Mutating a minibinder against the POTRA domain of DivIB

The target is the POTRA domain of cell division protein DivIB from Staphylococcus pseudintermedius: SHIKSADIKGNHYVSKQDILKELDIQNHPRIYAYSSDDAETRLKQNELIDEVTIEKGLFNPIEVNVKEH

The starting design is a minibinder of 92 residues: NNLSNKEKKQLLIDKLTSISKDVIQDIKEDFTSPASQKIGDDLTKRVISIIKTQVNGVPAVTPDTLAAIINATDKLVVKEIDDAVAEIKAIN

Backbone model:
Amino acid sequence: SHIKSADIKGNHYVSKQDILKELDIQNHPRIYAYSSDDAETRLKQNELIDEVTIEKGLFNPIEVNVKEH
Amino acid sequence: NNLSNKEKKQLLIDKLTSISKDVIQDIKEDFTSPASQKIGDDLTKRVISIIKTQVNGVPAVTPDTLAAIINATDKLVVKEIDDAVAEIKAIN
């Protein structure tokens, strides 16, 4: 049971590709070992991003909601 | 297809249980101490109970209710798994 994809919402100026890169899920990390808090912190370092909410799911894809400045 | 509401609930319970058990098995393979195994076994029981409660607690499993049932159950199960992993890490 691994994270394979993300549903990314709220981005208009920041590309989905840049967000996917910062999520660091390309190696398909195990769900229980993935830290959404760490990923939120990494994404908030982007100057264009105001707020980030990341919710892991076992049954659903990881959900990433971004609010840009 | 003409599955009864009870049959739809059981299929959903079985599927969500199977997915959850795969994740718990990953944890038990990574943390092999007897204490960690007991935490994993207790987690399995709690997760199955959560799945049954959430699915059986709705009047019907329909296209309109399915996503909400899965989303609510997902959040509860993820929390239980994260809590159990934190407990396992605290004993090492």
């Amino acid at each position: 049971s691994h994270i394979k994809s993300a549903d990314i919402k709220g981005n208009h100026y920041v590309s989905k590709q840049d967000i996917l890169k910062e999520l660091d899920i390309q190696n398909h990390p195990r769900i229980y070992a993935y830290s959404s808090d760490d990923a939120e912190t990494r994404l908030k370092q982007n100057e264009l991003i105001d707020e980030v909410t990341i919710e892991k799911g076992l049954f659903n894809p990881i959900e990433v909601n971004v609010k840009e400045h | 297809n003409n599955l009864s509401n009870k049959e739809k609930k059981q299929l959903l319970i079985d599927k969500l249980t199977s997915i959850s058990k795969d994740v718990i098995q990953d944890i038990k393979e990574d943390f092999t101490s007897p204490a960690s195994q007991k935490i994993g076994d207790d987690l399995t029981k709690r997760v199955i109970s959560i799945i049954k409660t959430q699915v059986n607690g709705v009047p019907a499993v329909t296209p309109d209710t399915l996503a909400a049932i899965i989303n609510a159950t997902d959040k509860l199960v993820v929390k239980e798994i994260d809590d159990a992993v934190a407990e396992i890490k605290a004993i090492n």

The site has two main patches. One runs from K56 at the end of a target strand into the loop G57, L58, F59 and N60. Binder helices 1 and 3 surround target F59 with L16, I19, I70, T73 and V77, while binder D74 hydrogen-bonds to the loop's backbone and binder D82 forms a salt bridge with target K56. The other patch centres on target Y32, which meets binder I27, D30, F31 and V85, with target R30 and S1 offering polar contacts nearby.

All the structures and binding effects described here are computed predictions, and none comes from a laboratory measurement. Every mutation is in the binder, and each mutant is compared with its parent, the best design so far.

Mutant 1. Would we expect V78H to bind the target less well than the parent? Prediction: no, comparable binding is expected. On helix 3, V78 rests against target K56, G57 and L58. Histidine keeps K56 and L58 and adds a hydrogen bond to the K56 backbone, but binder D82 loses its salt bridge and binder D74 its bond to the side chain of target N60. Binder V77, meanwhile, reaches target L58. Gains and losses may cancel, and the parent stays.

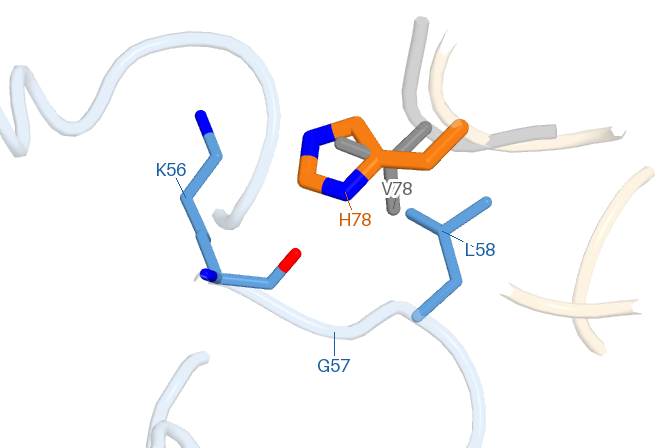
V78H beside target K56, G57 and L58, with the old side chain in gray, the new one in orange and the target's residues in blue. Only one of the repeated predictions is pictured each time, with dashes for its possible hydrogen bonds; the description keeps to bonds found in a majority of the models.

Mutant 2. What is the effect of L16W on binding? Prediction: neutral. This helix 1 position touches target F59 whether it holds leucine or tryptophan. The larger ring finds no new partner, and binder D74 loses its hydrogen bond to the side chain of target N60. Extra bulk seems to be tolerated here without being useful, so L16 remains.

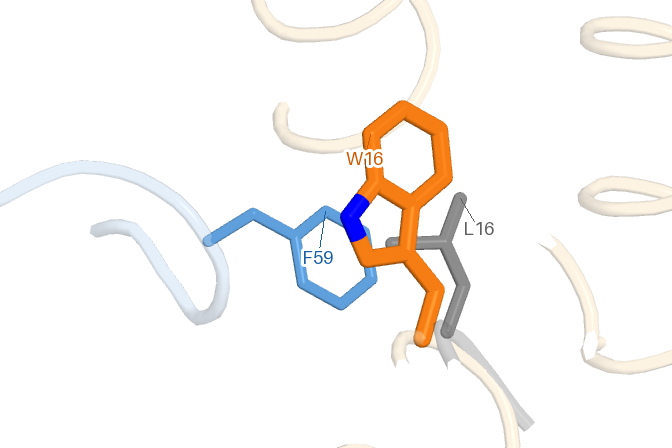
L16W beside target F59.

Mutant 3. Does A67S favour binding or disfavour it? Prediction: it favours it. Neither alanine nor serine at this helix 3 position makes a lasting contact with the target, so the contacts do not explain the gain. A67S is carried forward in the new parent.

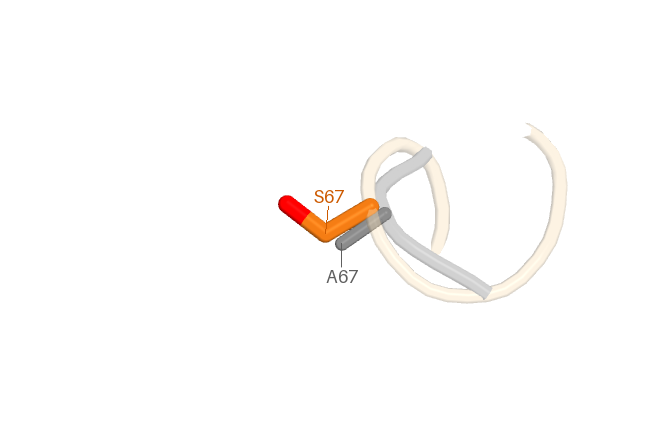
A67S, with no target residue near enough to be drawn.

Mutant 4. Should we anticipate weaker binding from V78Q? Prediction: no, about the same. Glutamine still lies against target K56 and L58, though it gives up G57, and elsewhere binder E29 forms a salt bridge with target R30. Like histidine, this uncharged polar residue apparently replaces enough of valine's packing to break even. The parent keeps V78.

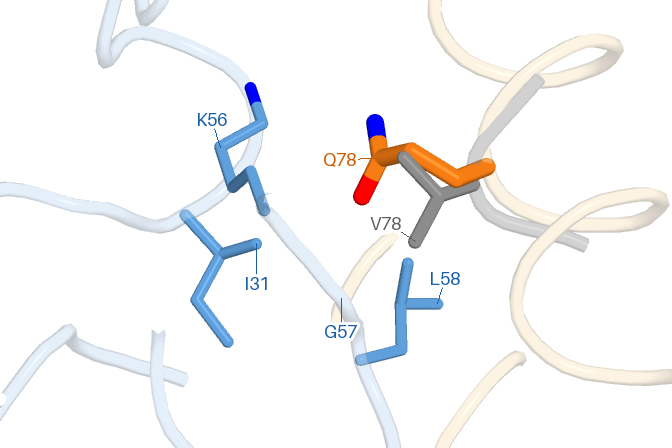
V78Q with target I31, K56, G57 and L58.

Mutant 5. What is the combined effect of V23A and I81L? Prediction: positive. On helix 1, alanine at 23 keeps target L58 but no longer reaches target S1. On helix 3, I81 touches target L58, whereas leucine has no consistent partner on the target. Thinner contacts do not account for an improvement, and this mutant alone cannot tell us which mutation is responsible. Both pass into the new parent.

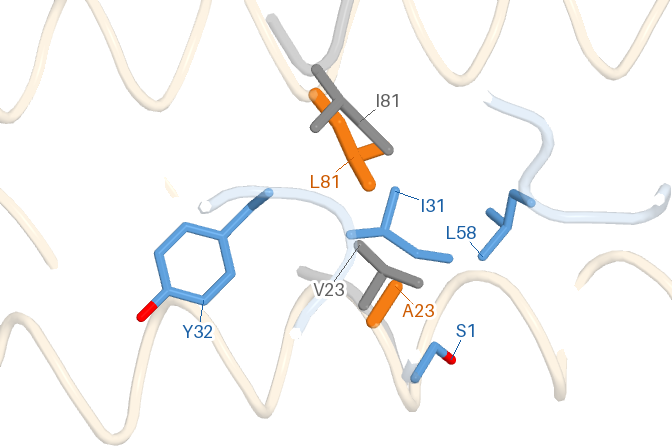
V23A and I81L with target S1, I31, Y32 and L58.

Mutant 6. Does V77Q help binding or hinder it? Prediction: it hinders it greatly. V77, on helix 3, is part of the hydrophobic surround of target F59, and glutamine touches target L58 instead. Binder T73 also loses F59, binder A23 loses L58, and binder N71 loses its hydrogen bond to target N60. A likely reading is that a polar amide suits the space beside the phenyl ring poorly and unsettles the fit of the loop. V77 stays.

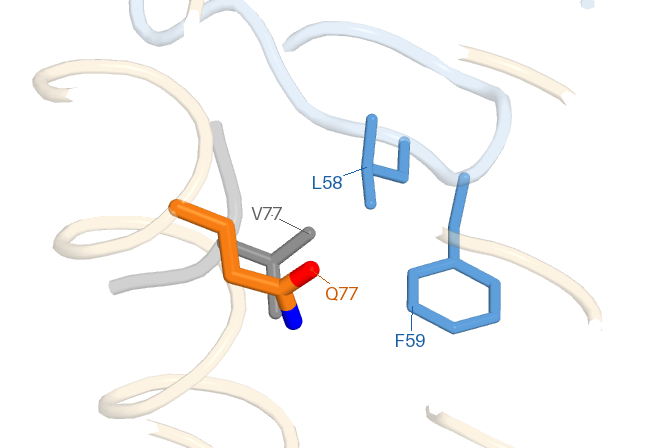
V77Q beside target L58 and F59.

Mutant 7. Would F31Y be expected to bind less well than the parent? Prediction: no, binding should be similar. Binder F31 sits in a loop and leans on target Y32. Tyrosine only grazes that residue, and its added hydroxyl finds no hydrogen bond on the target. One aromatic ring seems to serve about as well as the other, and the parent is unchanged.

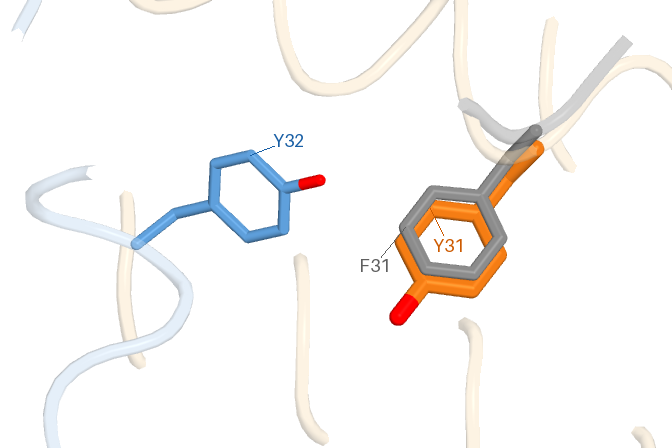
F31Y beside target Y32.

Mutant 8. Briefly, what does T73F do to binding? Prediction: its effect is strongly negative. T73, on helix 3, touches target F59. Phenylalanine touches both target L58 and F59, and binder D74 gains packing against target N60. However, binder V77 is parted from F59 and binder A23 from L58. The large ring probably crowds the loop out of its seat, so that new contacts come at the expense of better ones. T73 is retained.

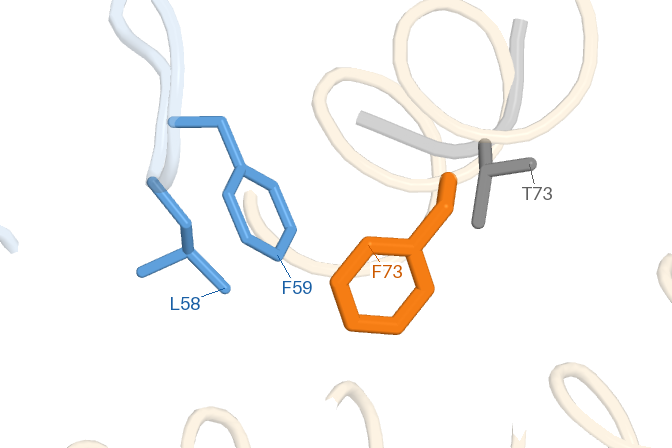
T73F beside target L58 and F59.

Mutant 9. Is binding favoured or disfavoured by D30F? Prediction: disfavoured. From helix 1, binder D30 forms a salt bridge with target R30 and both hydrogen-bonds to and rests against target Y32. Phenylalanine preserves only the packing, and binder D26 and V85 lose touch with Y32 as well. This spot appears to need the carboxylate's polar interactions more than another ring, and D30 stays.

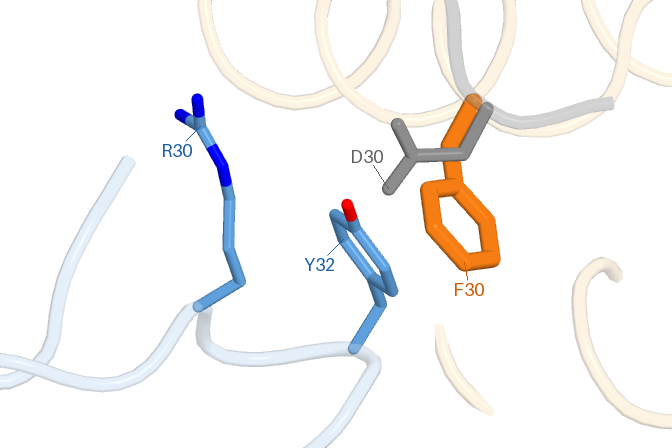
D30F beside target R30 and Y32.

Mutant 10. Would one anticipate V78R binding less well than the parent? Prediction: yes, far weaker binding is anticipated. Arginine touches target K56 and hydrogen-bonds to its backbone, but abandons valine's contacts with target G57 and L58. Histidine and glutamine both keep L58, so its loss may matter, as may placing a positive charge beside a lysine. The mutation is dropped.

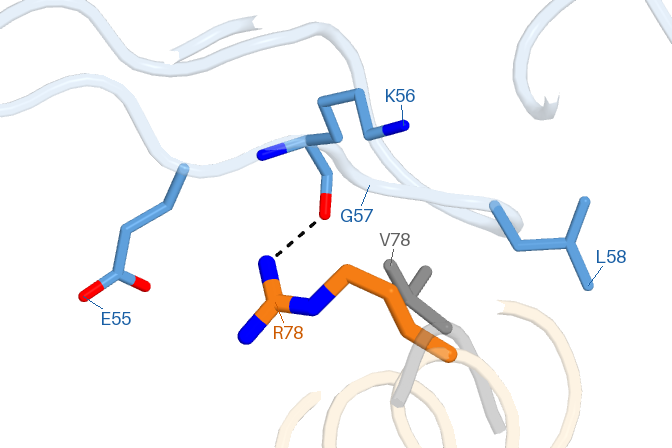
V78R with target E55, K56, G57 and L58.

Mutant 11. What verdict describes the effect of L16V? Prediction: neutral. The shorter valine still reaches target F59, and the other contacts hold. With leucine, tryptophan and valine faring alike, position 16 seems to accept hydrophobic side chains of quite different sizes. The parent keeps leucine.

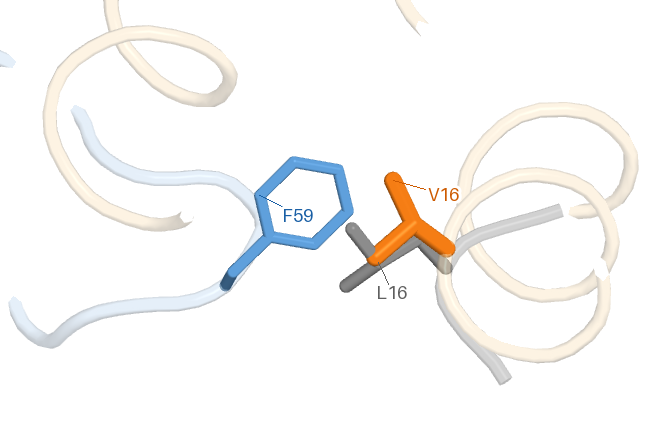
L16V beside target F59.

Mutant 12. Does N71F favour binding or disfavour it? Prediction: neither, it seems. N71, on helix 3, hydrogen-bonds to target N60, while phenylalanine merely brushes target N60 and E63. The bond therefore looks dispensable, perhaps because water can satisfy such an amide almost as well. With nothing gained, N71 remains.

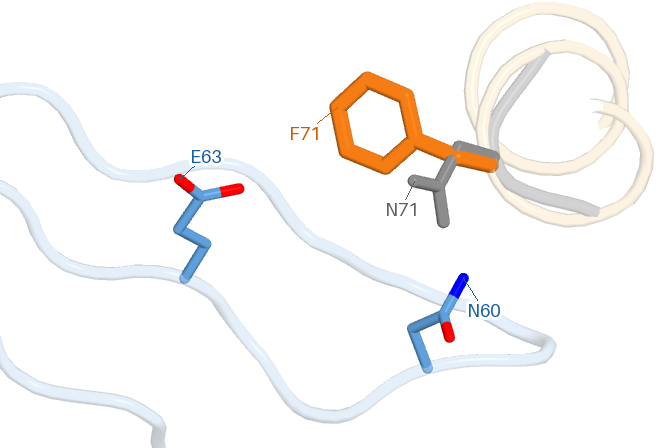
N71F beside target N60 and E63.

Mutant 13. Should we expect F31I to weaken binding? Prediction: yes, weaker binding is expected. Where binder F31 lies against target Y32, isoleucine makes no stable contact, and binder D30 also stops packing against that ring. Since tyrosine is tolerated here, the inference is that this loop position needs the reach or flat face of an aromatic side chain. F31 is kept.

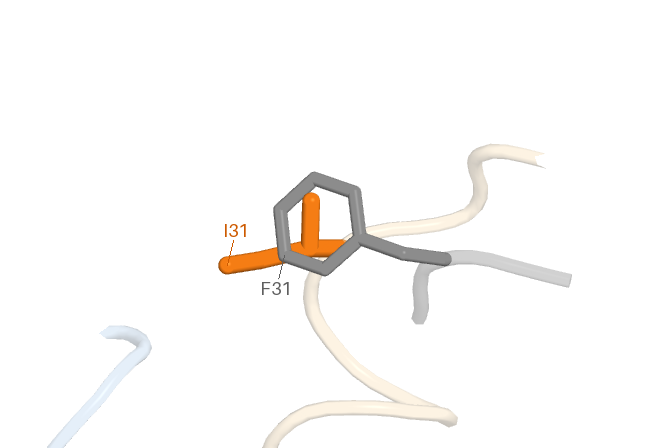
F31I, with the old binder laid onto the new pose and no target residue near enough to be drawn.

Mutant 14. How does A23V affect binding? Prediction: positively. Alanine touches only target L58. Valine fits against target S1, I31 and L58, and its backbone hydrogen-bonds to S1. Binder L81 now meets target Y32, and binder V77 gains L58 as binder I19 loses it. The branched side chain probably fills this space better. Because this reverses half of mutant 5, it also suggests that the earlier gain comes from I81L. This mutant becomes the parent.

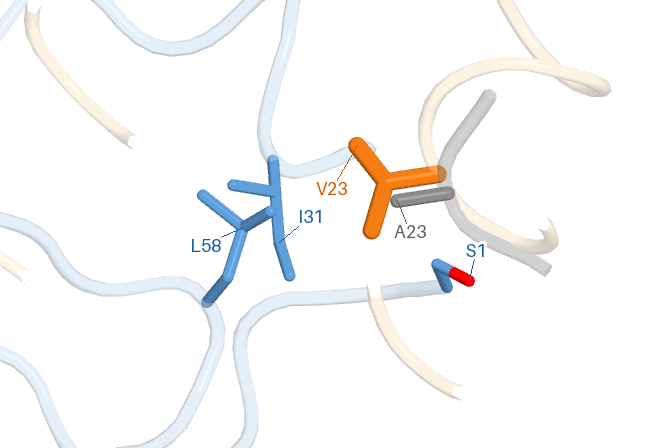
A23V with target S1, I31 and L58.

Mutant 15. Do V78W and L81Y together work for binding or against it? Prediction: heavily against it. Tryptophan keeps target K56 but trades G57 and L58 for target I31 and Y32, while position 81 switches from Y32 to L58. Binder D74 loses its hydrogen bonds to target N60 and binder V77 loses target F59, although binder E29 gains a salt bridge with target R30. Two bulky rings a helical turn apart may push helix 3 out of register with the loop, but neither can be blamed alone. Neither is kept.

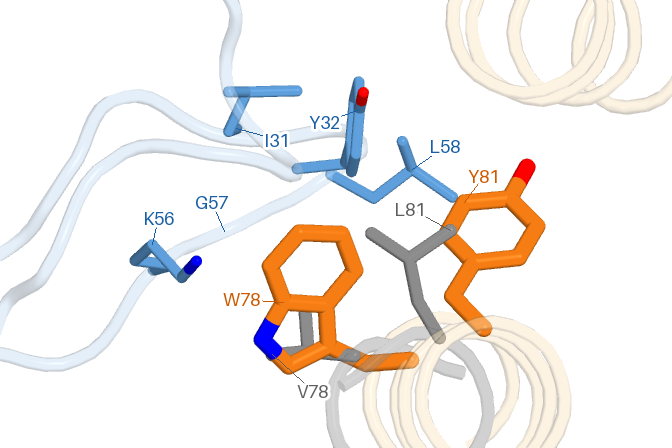
V78W and L81Y with target I31, Y32, K56, G57 and L58.

Mutant 16. Would we anticipate poorer binding from V78E than from the parent? Prediction: yes, poorer. Glutamate preserves the contacts with target K56, G57 and L58 and even adds a salt bridge to K56, while binder V23 loses target I31. The contacts explain this only in part. Partly burying a charge may cost more than the salt bridge repays, which would fit arginine also faring badly while glutamine and histidine are tolerated. V78 stays.

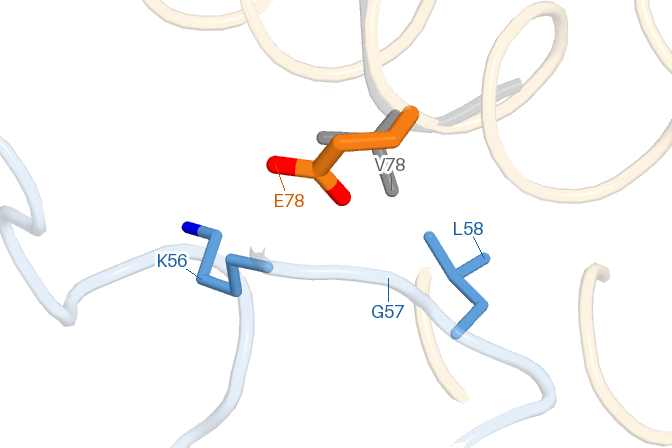
V78E beside target K56, G57 and L58.

The best design overall is mutant 14, which differs from the start by A67S and I81L, position 23 having returned to valine. It is predicted to bind far better than the starting design, and its interface is modelled with confidence.

Its sequence is: NNLSNKEKKQLLIDKLTSISKDVIQDIKEDFTSPASQKIGDDLTKRVISIIKTQVNGVPAVTPDTLSAIINATDKLVVKELDDAVAEIKAIN

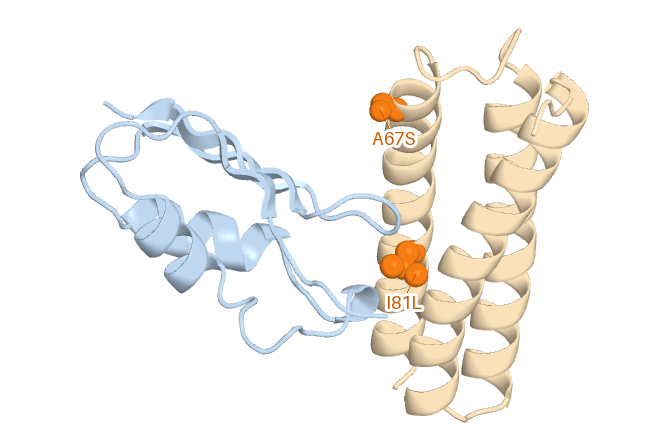
The whole final complex, with the target in pale blue, the binder in pale orange and the side chains changed by A67S and I81L as orange spheres.

What, then, does this target want from a binder? The predictions favour a close, largely hydrophobic fit around target L58 and F59, made by binder L16, I19, V23, I70, T73, V77 and V78. Valine is preferred to alanine at 23, while 16 accepts hydrophobic residues large or small. Binder D74 hydrogen-bonds to the target loop and binder D82 pairs with target K56, though neither is tested by mutation. The hydrogen bond from binder N71 appears optional.

Around target Y32, the predictions favour aspartate at binder position 30, where it also pairs with target R30, an aromatic ring at binder position 31, and leucine at 81. They also favour serine at 67, for reasons the contacts do not reveal. They argue against glutamine at 77, a bulky ring at 73, large aromatics at 78 and 81 together, and a charge of either sign at 78, even one that makes a salt bridge.